# Mutations in a minibinder directed at an Aspergillus WD40 protein

The target was the anaphase-promoting complex subunit 4 WD40 domain-containing protein from Aspergillus.

Target sequence: MAVSPDGDGVLAAGTFSRHVGLYDSNGTGQSLGTFSIARTEADRYIGGRGVTQLVWSPCGRYLYIAERKSDGVLIYDIRVTGQLLGWLEGRNAITNQRMKIDIVPTRQGESHEIWAGGTDGYMRLWRDPVSSAGPRKPAWEWKVHDGEQQLSINIEAKYAYTL

Starting binder sequence: LSKDEQARIAYQQVKMLADRFDLIVENNVSKSLQRAVTQIMKNHYRLFKRVGTKPKFAGMKKEQEALIAEAEKVLQ

Modelled complex:
Amino acid sequence: MAVSPDGDGVLAAGTFSRHVGLYDSNGTGQSLGTFSIARTEADRYIGGRGVTQLVWSPCGRYLYIAERKSDGVLIYDIRVTGQLLGWLEGRNAITNQRMKIDIVPTRQGESHEIWAGGTDGYMRLWRDPVSSAGPRKPAWEWKVHDGEQQLSINIEAKYAYTL
Amino acid sequence: LSKDEQARIAYQQVKMLADRFDLIVENNVSKSLQRAVTQIMKNHYRLFKRVGTKPKFAGMKKEQEALIAEAEKVLQ
Repeated sequence: MAVSPDGDGVLAAGTFSRHVGLYDSNGTGQSLGTFSIARTEADRYIGGRGVTQLVWSPCGRYLYIAERKSDGVLIYDIRVTGQLLGWLEGRNAITNQRMKIDIVPTRQGESHEIWAGGTDGYMRLWRDPVSSAGPRKPAWEWKVHDGEQQLSINIEAKYAYTL
Repeated sequence: LSKDEQARIAYQQVKMLADRFDLIVENNVSKSLQRAVTQIMKNHYRLFKRVGTKPKFAGMKKEQEALIAEAEKVLQ
């Protein structure tokens, strides 16, 4: 579940049946509506088998939806309930386990970035995910743990140059 | 990629990650993300430090020291 940061306190709740409910007054008020996230264009590219995480954009307008068995993240513009704005691709987190995403505001104040880890040991970053409709690929990816390679780096100065 | 290009990429990566770490801390984003970014910075800091000691980077000493200082601030 997630509460909008826009001051009105709209709560979003998701289900394993691929539905999202919106509720007034931090979830203590009336239902504002429900919508299905199934059977959109995104299914072909990222899949998804039920909501595991909901995250609001900093401005409270956009809702990011992570699912089990999904390679990405869905993006909905809450002002247009039930319509997919776009999606993030290439998360590499196709698992039944919950894989969290994080939102980091930019210094510009109106923009933000999405960070997510994958089951392949990479952390990925998507820039400006709501600047336009449609899919987004990661802007950056990094292997987080580099243990055995790091232990060889003193000998591997040339490997460090091939990043 | 040439060694000079690799060094510029490593430098840019450390700068970008340090700025993002500051944002993550300022906005109280998850500790797991803070740990991940710190580890990624350590990986790149080690690579940059080794590249920066090579003769090709002698003329970049001030920039190298600034980058290391920024990375060390975050790694504390």

All structures, and every verdict on whether a mutation strengthened binding, weakened it or left it intact, came from computation rather than experiment.

## The binder's second helix

The first candidate changed leucine 33 to isoleucine in the binder's second helix, where the leucine lay against target residues Asp102, Trp115 and Met123. The modelled interaction became weaker. Ile33 still met Trp115 and Met123 but no longer reached Asp102, and although binder Asp22 gained a salt bridge to target Arg107, Glu26 lost its own and Gln13 lost a hydrogen bond to target Trp142. Isoleucine branches closer to the backbone than leucine, and this shape may have fitted the site less well.

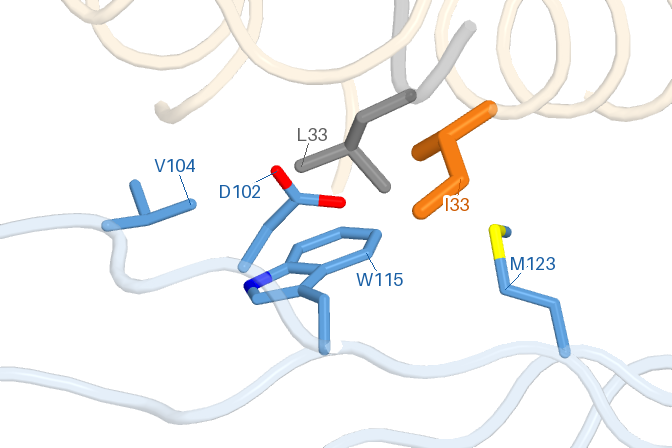
Leucine 33 to isoleucine beside target Asp102, Trp115 and Met123, with the old side chain gray, the new one orange and target residues blue. Dashes in these pictures mark polar contacts in a single prediction; the discussion ignores those that don't recur across predictions.

The next candidate changed threonine 38 to serine, at a position in the same helix with no steady target contact. This strengthened the modelled interaction, and the candidate became the best design so far. Ser38 also stayed clear of the target, but binder Asn43 gained a hydrogen bond to the backbone of target Lys143. The benefit was presumably indirect, perhaps a small adjustment in how the helix lay.

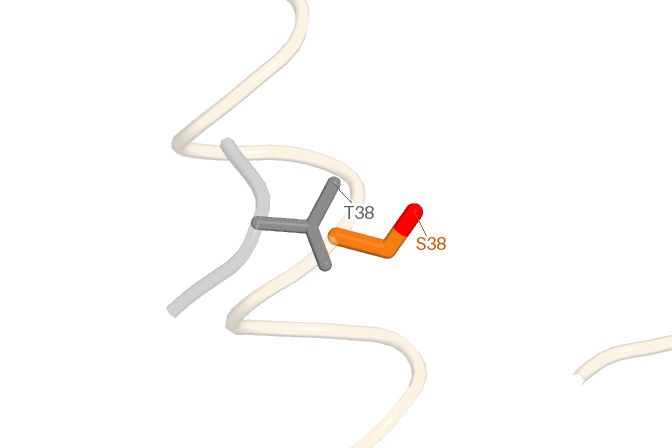
Threonine 38 to serine, with no target residue near enough to be drawn.

## The first helix and the surface around target Trp142 and Leu151

On the Ser38 background, glutamine 12 was mutated to leucine. The glutamine, in the first helix, had no lasting partner on the target. The modelled interaction came out much weaker. Leu12 did settle against target Tyr161, so the contacts offered no explanation for the loss.

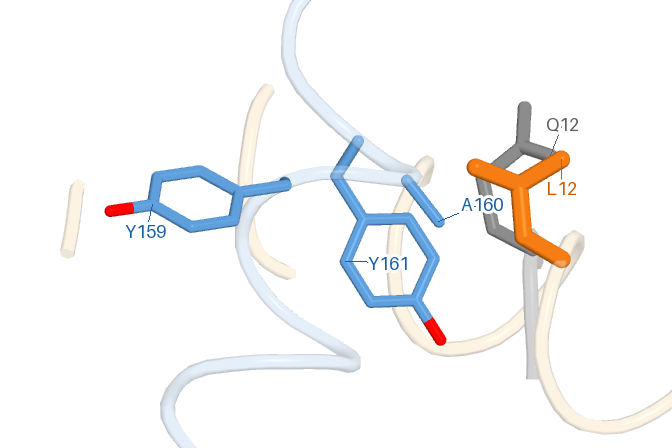
Glutamine 12 to leucine, near target Tyr159, Ala160 and Tyr161.

One candidate combined leucine 1 to valine with histidine 44 to tyrosine. At the start of the binder chain, Leu1 grazed target Leu151, while His44 in the second helix lightly touched target Trp142 and Ser152. Together the mutations greatly weakened the modelled interaction. Val1 had no steady contact, and Tyr44 rested on Trp142 and Leu151. The larger ring may have disturbed the fit, but neither mutation was tested alone, so the loss could not be assigned to either.

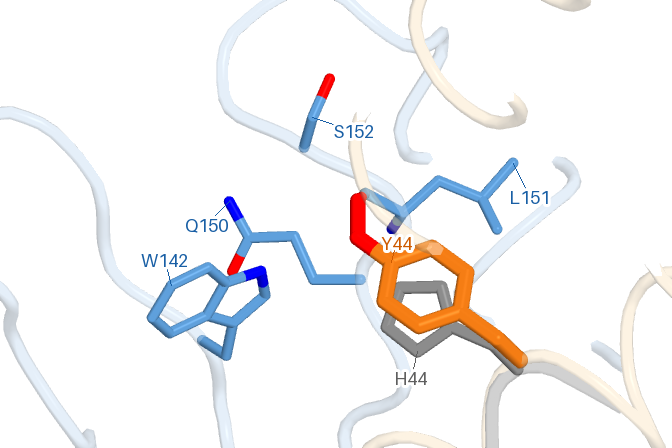
Histidine 44 to tyrosine, beside target Trp142, Leu151 and Ser152.

Leucine 17 to asparagine altered a first-helix residue that lay against target Trp142. A large weakening of the modelled interaction followed, and the binder could no longer be placed reliably on the target. A shorter, polar amide was probably a poor substitute for a hydrocarbon side chain covering the indole ring.

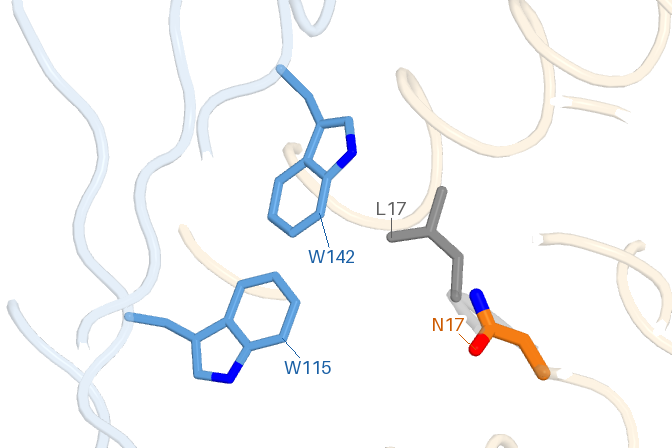
Leucine 17 to asparagine near target Trp115 and Trp142, with the variant overlaid on the earlier design's pose.

Alanine 10 to threonine enlarged a first-helix side chain that only brushed target Leu151. The modelled interaction was weaker than that of the best design so far. Thr10 made a glancing contact with target Ile155, and binder Gln6 and Ile9 both came away from Leu151, despite some added packing elsewhere. The branched, polar side chain may have unsettled this stretch of helix.

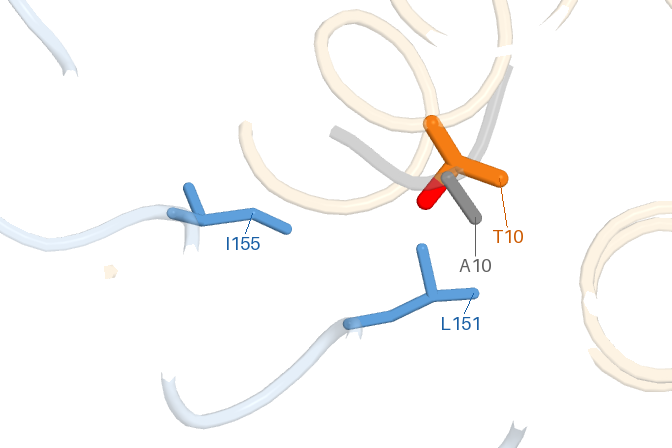
Alanine 10 to threonine, with target Leu151 and Ile155.

The same light contact with target Leu151 was probed by mutating alanine 10 to phenylalanine. This too weakened the modelled interaction. Phe10 packed against Leu151, and binder Ile9 and Leu47 found target Ile153 and Leu163, respectively, but the hydrogen bond from binder Asn43 to the target Lys143 backbone disappeared. Accommodating the ring may have shifted the binder at the expense of its existing fit.

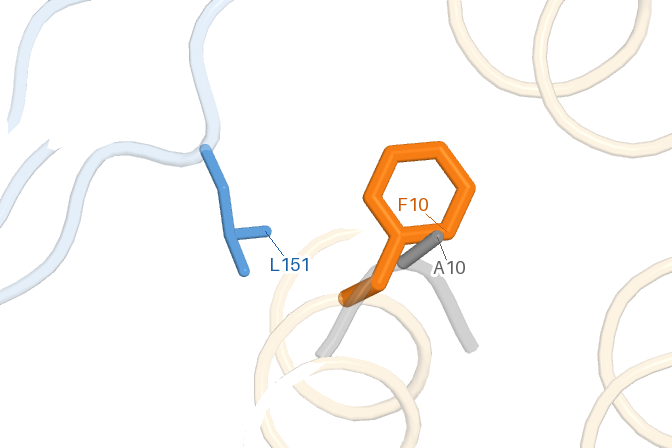
Alanine 10 to phenylalanine, next to target Leu151.

## The target's tryptophans and the edge of the interface

Valine 37 to lysine placed a charge in the second helix, where the valine had rested on target Trp115. The modelled interaction was far weaker, and no dependable binding arrangement emerged. A long, charged side chain was probably hard to accommodate where a compact nonpolar one had sat.

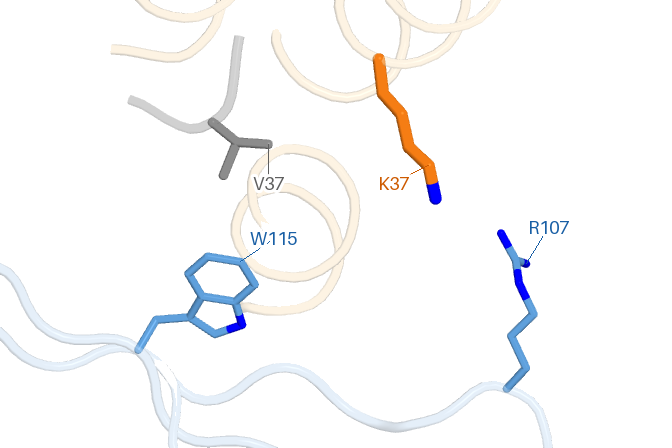
Valine 37 to lysine near target Arg107 and Trp115, with the variant superimposed on the earlier design's pose.

In the first helix, arginine 8 was changed to isoleucine. The arginine had made no persistent contact with the target. The modelled interaction weakened, even though Ile8 now lay on target Tyr161 and binder Ile9 on target Tyr159. As at position 12, a new hydrophobic contact with Tyr161 brought no net benefit, for reasons the contacts did not reveal.

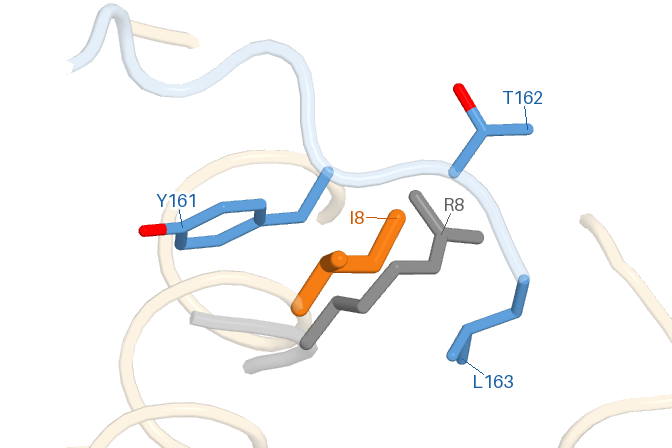
Arginine 8 to isoleucine, near target Tyr161, Thr162 and Leu163.

Another candidate changed alanine 10 to serine, adding a hydroxyl to the side chain that skimmed target Leu151. Here the modelled interaction became much weaker. Ser10 had no steady target contact, and binder Gln6 and Ile9 again left Leu151. Since threonine, phenylalanine and serine all fell short, the position seemed to suit a residue that was small, nonpolar and favorable to a helix.

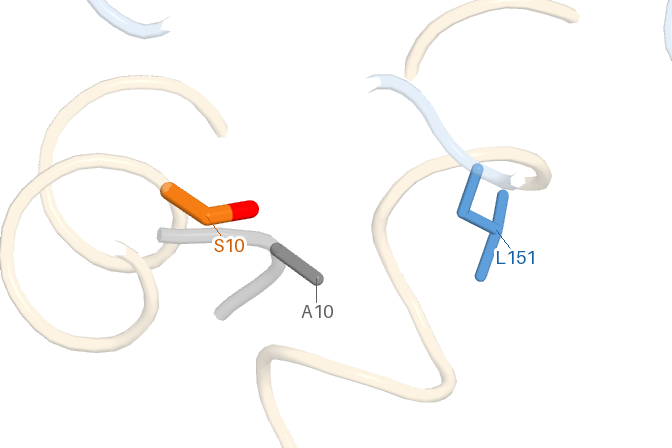
Alanine 10 to serine, beside target Leu151.

Glutamine 13 to methionine replaced a first-helix residue that lay on target Trp140 and hydrogen bonded to target Trp142. The result was a weaker modelled interaction. Met13 packed against both tryptophans but gave up the hydrogen bond, while binder Arg20 came near the similarly charged target Arg127 and binder Gln6 left target Leu151. Glutamine's ability to combine packing with a polar bond probably mattered here.

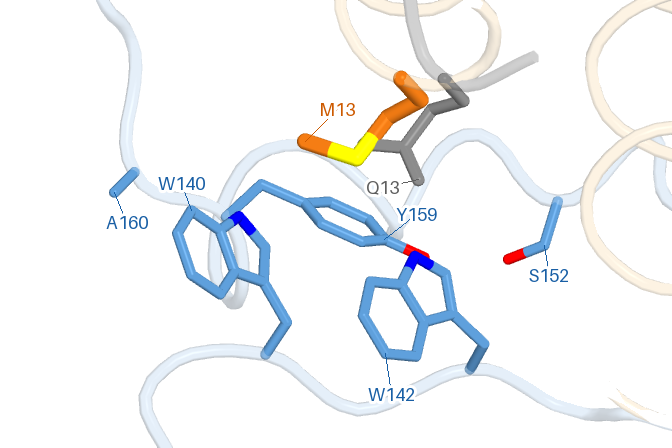
Glutamine 13 to methionine, with target Trp140 and Trp142 among the surrounding residues.

Glutamate 5 to phenylalanine concerned an early first-helix position with no regular target contact. The mutation weakened the modelled interaction. Phe5 found no steady partner either, and binder Asn43 lost its hydrogen bond to the target Lys143 backbone. How the mutation affected that bond in the other helix was unclear.

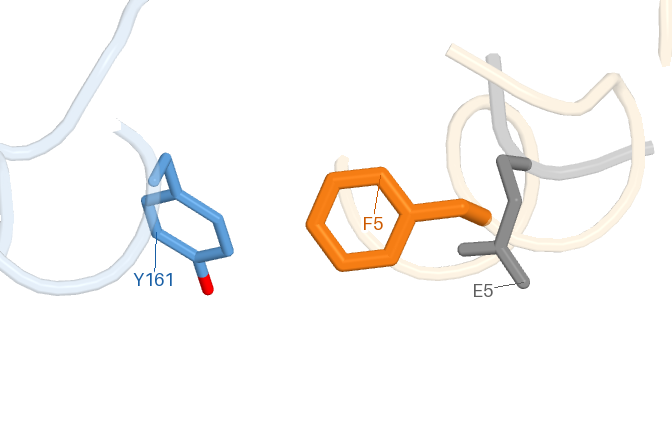
Glutamate 5 to phenylalanine, with target Tyr161.

## The region around target Asp102 and Arg107

In the loop joining the binder's first two helices, valine 29 was mutated to isoleucine. The valine sat against target Asp102 and Val104. The modelled interaction grew weaker. Ile29 kept the same partners, and binder Asp19 and Arg20 added packing on target Arg107 and Glu113, respectively, so the contacts did not account for the decline.

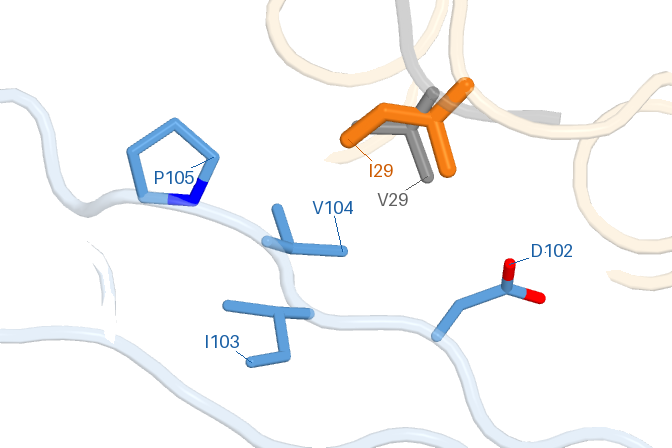
Valine 29 to isoleucine, alongside target Asp102 through Pro105.

Leucine 23 to methionine was paired with leucine 47 to methionine. Leu23, in the first helix, leaned on target Arg107, and Leu47, in the second, on target Leu151. The pair gave a weaker modelled interaction. Met23 spread across target Pro105, Thr106 and Arg107 and Met47 remained on Leu151, but binder Asn43 lost its bond to the target Lys143 backbone. Methionine's greater flexibility may have offset the wider contact, though the two mutations could not be separated.

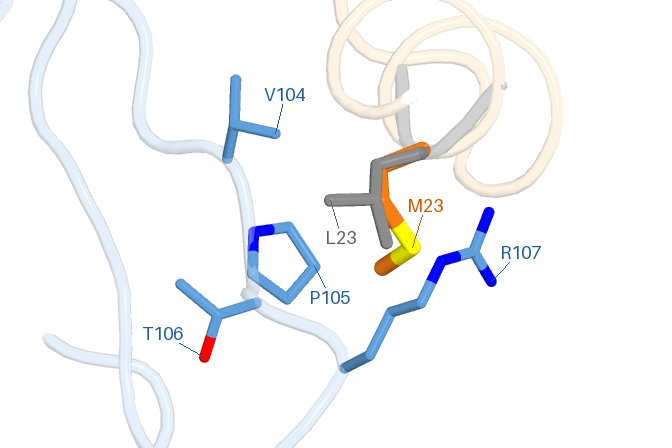
Leucine 23 to methionine, beside target Val104 through Arg107.

A further candidate joined serine 30 to glutamate with glutamine 64 to methionine. Ser30, in the connecting loop, hydrogen bonded to target Asp102, whereas Gln64, in the third helix, had no stable target contact. The modelled interaction became stronger, and both mutations joined Ser38 in the best design so far. Glu30 lay against target Lys100 and Asp102, forming a salt bridge with the lysine at the price of approaching the aspartate's negative charge; Met64 remained off the target. Binder Asp19 gained a backbone hydrogen bond to target Arg107, and binder Leu23 and Ile24 reached target Thr106 and Trp115, respectively, while binder Val29 left target Val104. The salt bridge was a plausible source of the gain, but no candidate isolated it.

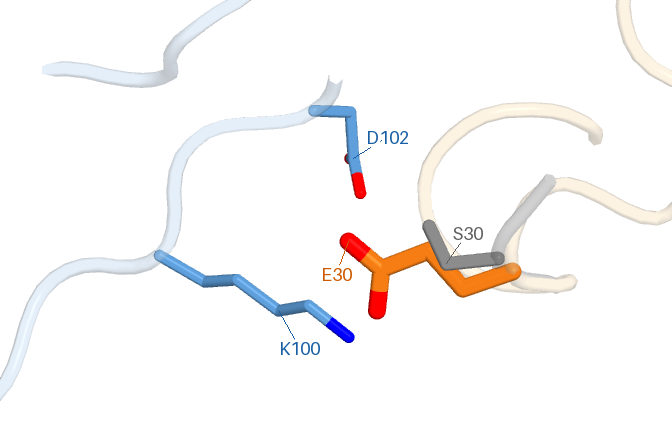
Serine 30 to glutamate, with target Lys100 and Asp102.

From this design, leucine 33 to methionine was tested with arginine 46 to glutamine, both in the second helix. Leu33 lay on target Asp102, Trp115 and Met123, and Arg46 just reached target Asp146 and Gly147. The modelled interaction weakened. Met33 retained the leucine's partners, Gln46 made no steady contact, and the recently acquired packing of binder Leu23 on target Thr106 and binder Ile24 on Trp115 was lost. Either the altered shape at position 33 or the removal of a positive charge near Asp146 could have been responsible.

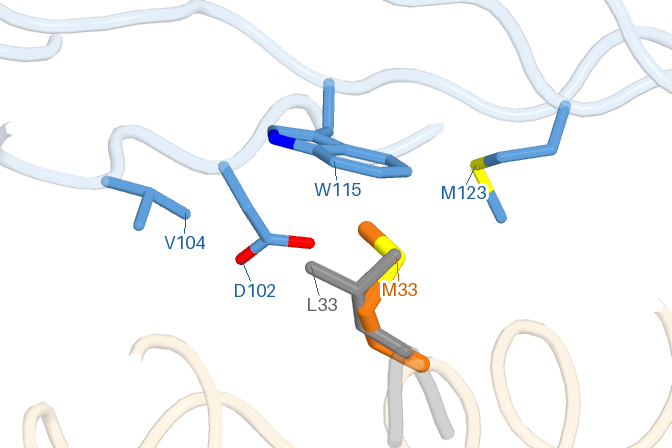
Leucine 33 to methionine, among target Asp102, Val104, Trp115 and Met123.

Leucine 33 to histidine introduced a polar ring at that same site between target Asp102, Trp115 and Met123. Again the modelled interaction was weaker. His33 hydrogen bonded to Asp102 and stayed on Met123 but left Trp115, and binder Leu23, Ile24 and Glu26 lost contacts with target Thr106, Val104 and Arg107, respectively. Across the substitutions at this position, leucine's particular nonpolar shape appeared to support the surrounding interface best.

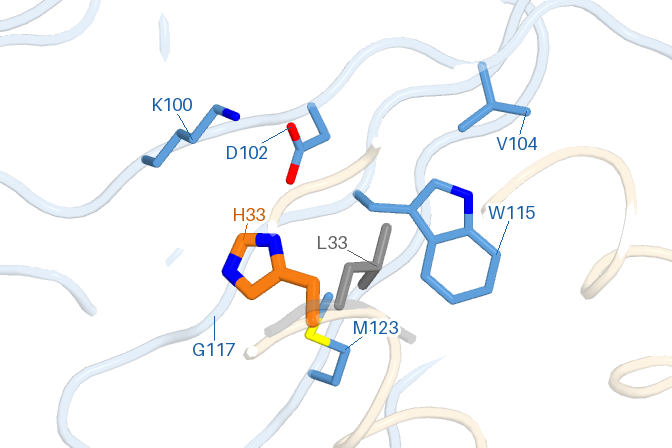
Leucine 33 to histidine, with nearby target residues including Asp102, Trp115 and Met123.

## Helix side chains facing target Trp142 and Trp115

Isoleucine 40 to valine shortened a second-helix residue that rested on target Trp142 and Val144. The modelled interaction was essentially unchanged, and the best design so far kept its isoleucine. Val40 retained both partners, and both it and binder Val37 now met target Met123. The new packing may have compensated for the smaller side chain.

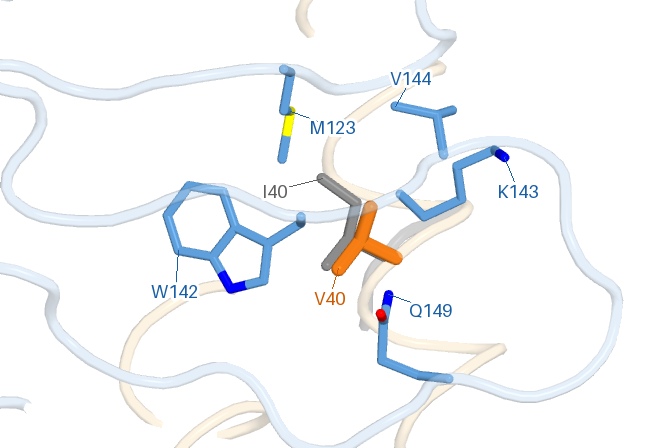
Isoleucine 40 to valine, near target Met123, Trp142 and Val144.

Arginine 20 to methionine was combined with leucine 23 to glutamine in the first helix. Arg20 formed a salt bridge with target Glu113 and lay across target Trp115, while Leu23 met target Thr106 and Arg107. The modelled interaction became far weaker, leaving the binder's position on the target uncertain. Removing a charge pair and making a packing residue polar were both plausible causes, and their shares remained unknown.

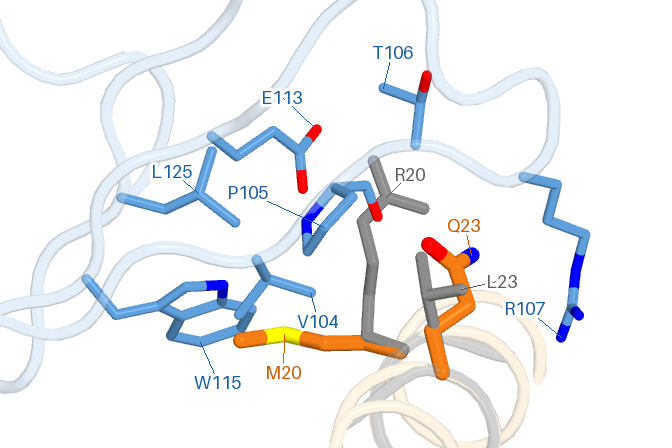
Arginine 20 to methionine and leucine 23 to glutamine near target Arg107, Glu113 and Trp115, with the variant overlaid on the earlier design's pose.

## What the target wants from a binder

The best design overall carried threonine 38 to serine, serine 30 to glutamate and glutamine 64 to methionine. Its modelled interaction was much stronger than that of the starting design, and its interface was predicted with confidence.

Final binder sequence: LSKDEQARIAYQQVKMLADRFDLIVENNVEKSLQRAVSQIMKNHYRLFKRVGTKPKFAGMKKEMEALIAEAEKVLQ

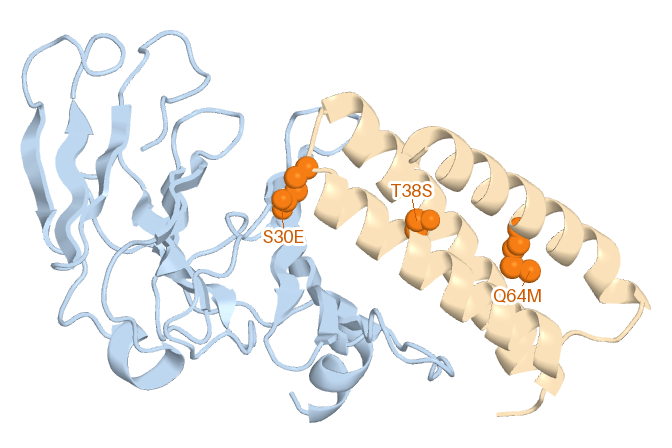
The whole final complex, with the target pale blue, the binder pale orange and the side chains that differ from the start shown as orange spheres.

The predictions favored nonpolar cover for the target's tryptophans: binder Met16 on Trp140 and Trp142, Leu17 and either isoleucine or valine at position 40 on Trp142, and Ile24, Leu33 and Val37 on Trp115. Binder Ile9 and Leu47 covered target Leu151, with alanine preferred at position 10, while leucine at 23 and valine at 29 served the stretch from target Asp102 to Arg107.

Around this packing, the favored design supplied matching polar groups. Binder Gln13 hydrogen bonded to target Trp142, and binder Asn43 to the target backbone at Lys143 and Val144. Acidic binder residues met target bases, with Asp19 and Glu26 at Arg107 and Glu30 at Lys100, while binder Arg20 and Arg50 paired with target Glu113 and Glu148, respectively. Most of these polar contacts were never tested individually.

The predictions argued against polar or charged replacements at binder positions 17, 33 and 37, against extra bulk or a hydroxyl at position 10, and against hydrophobic replacements at positions 5, 8 and 12. They favored preserving the existing fit over adding contacts, which often accompanied a weaker modelled interaction.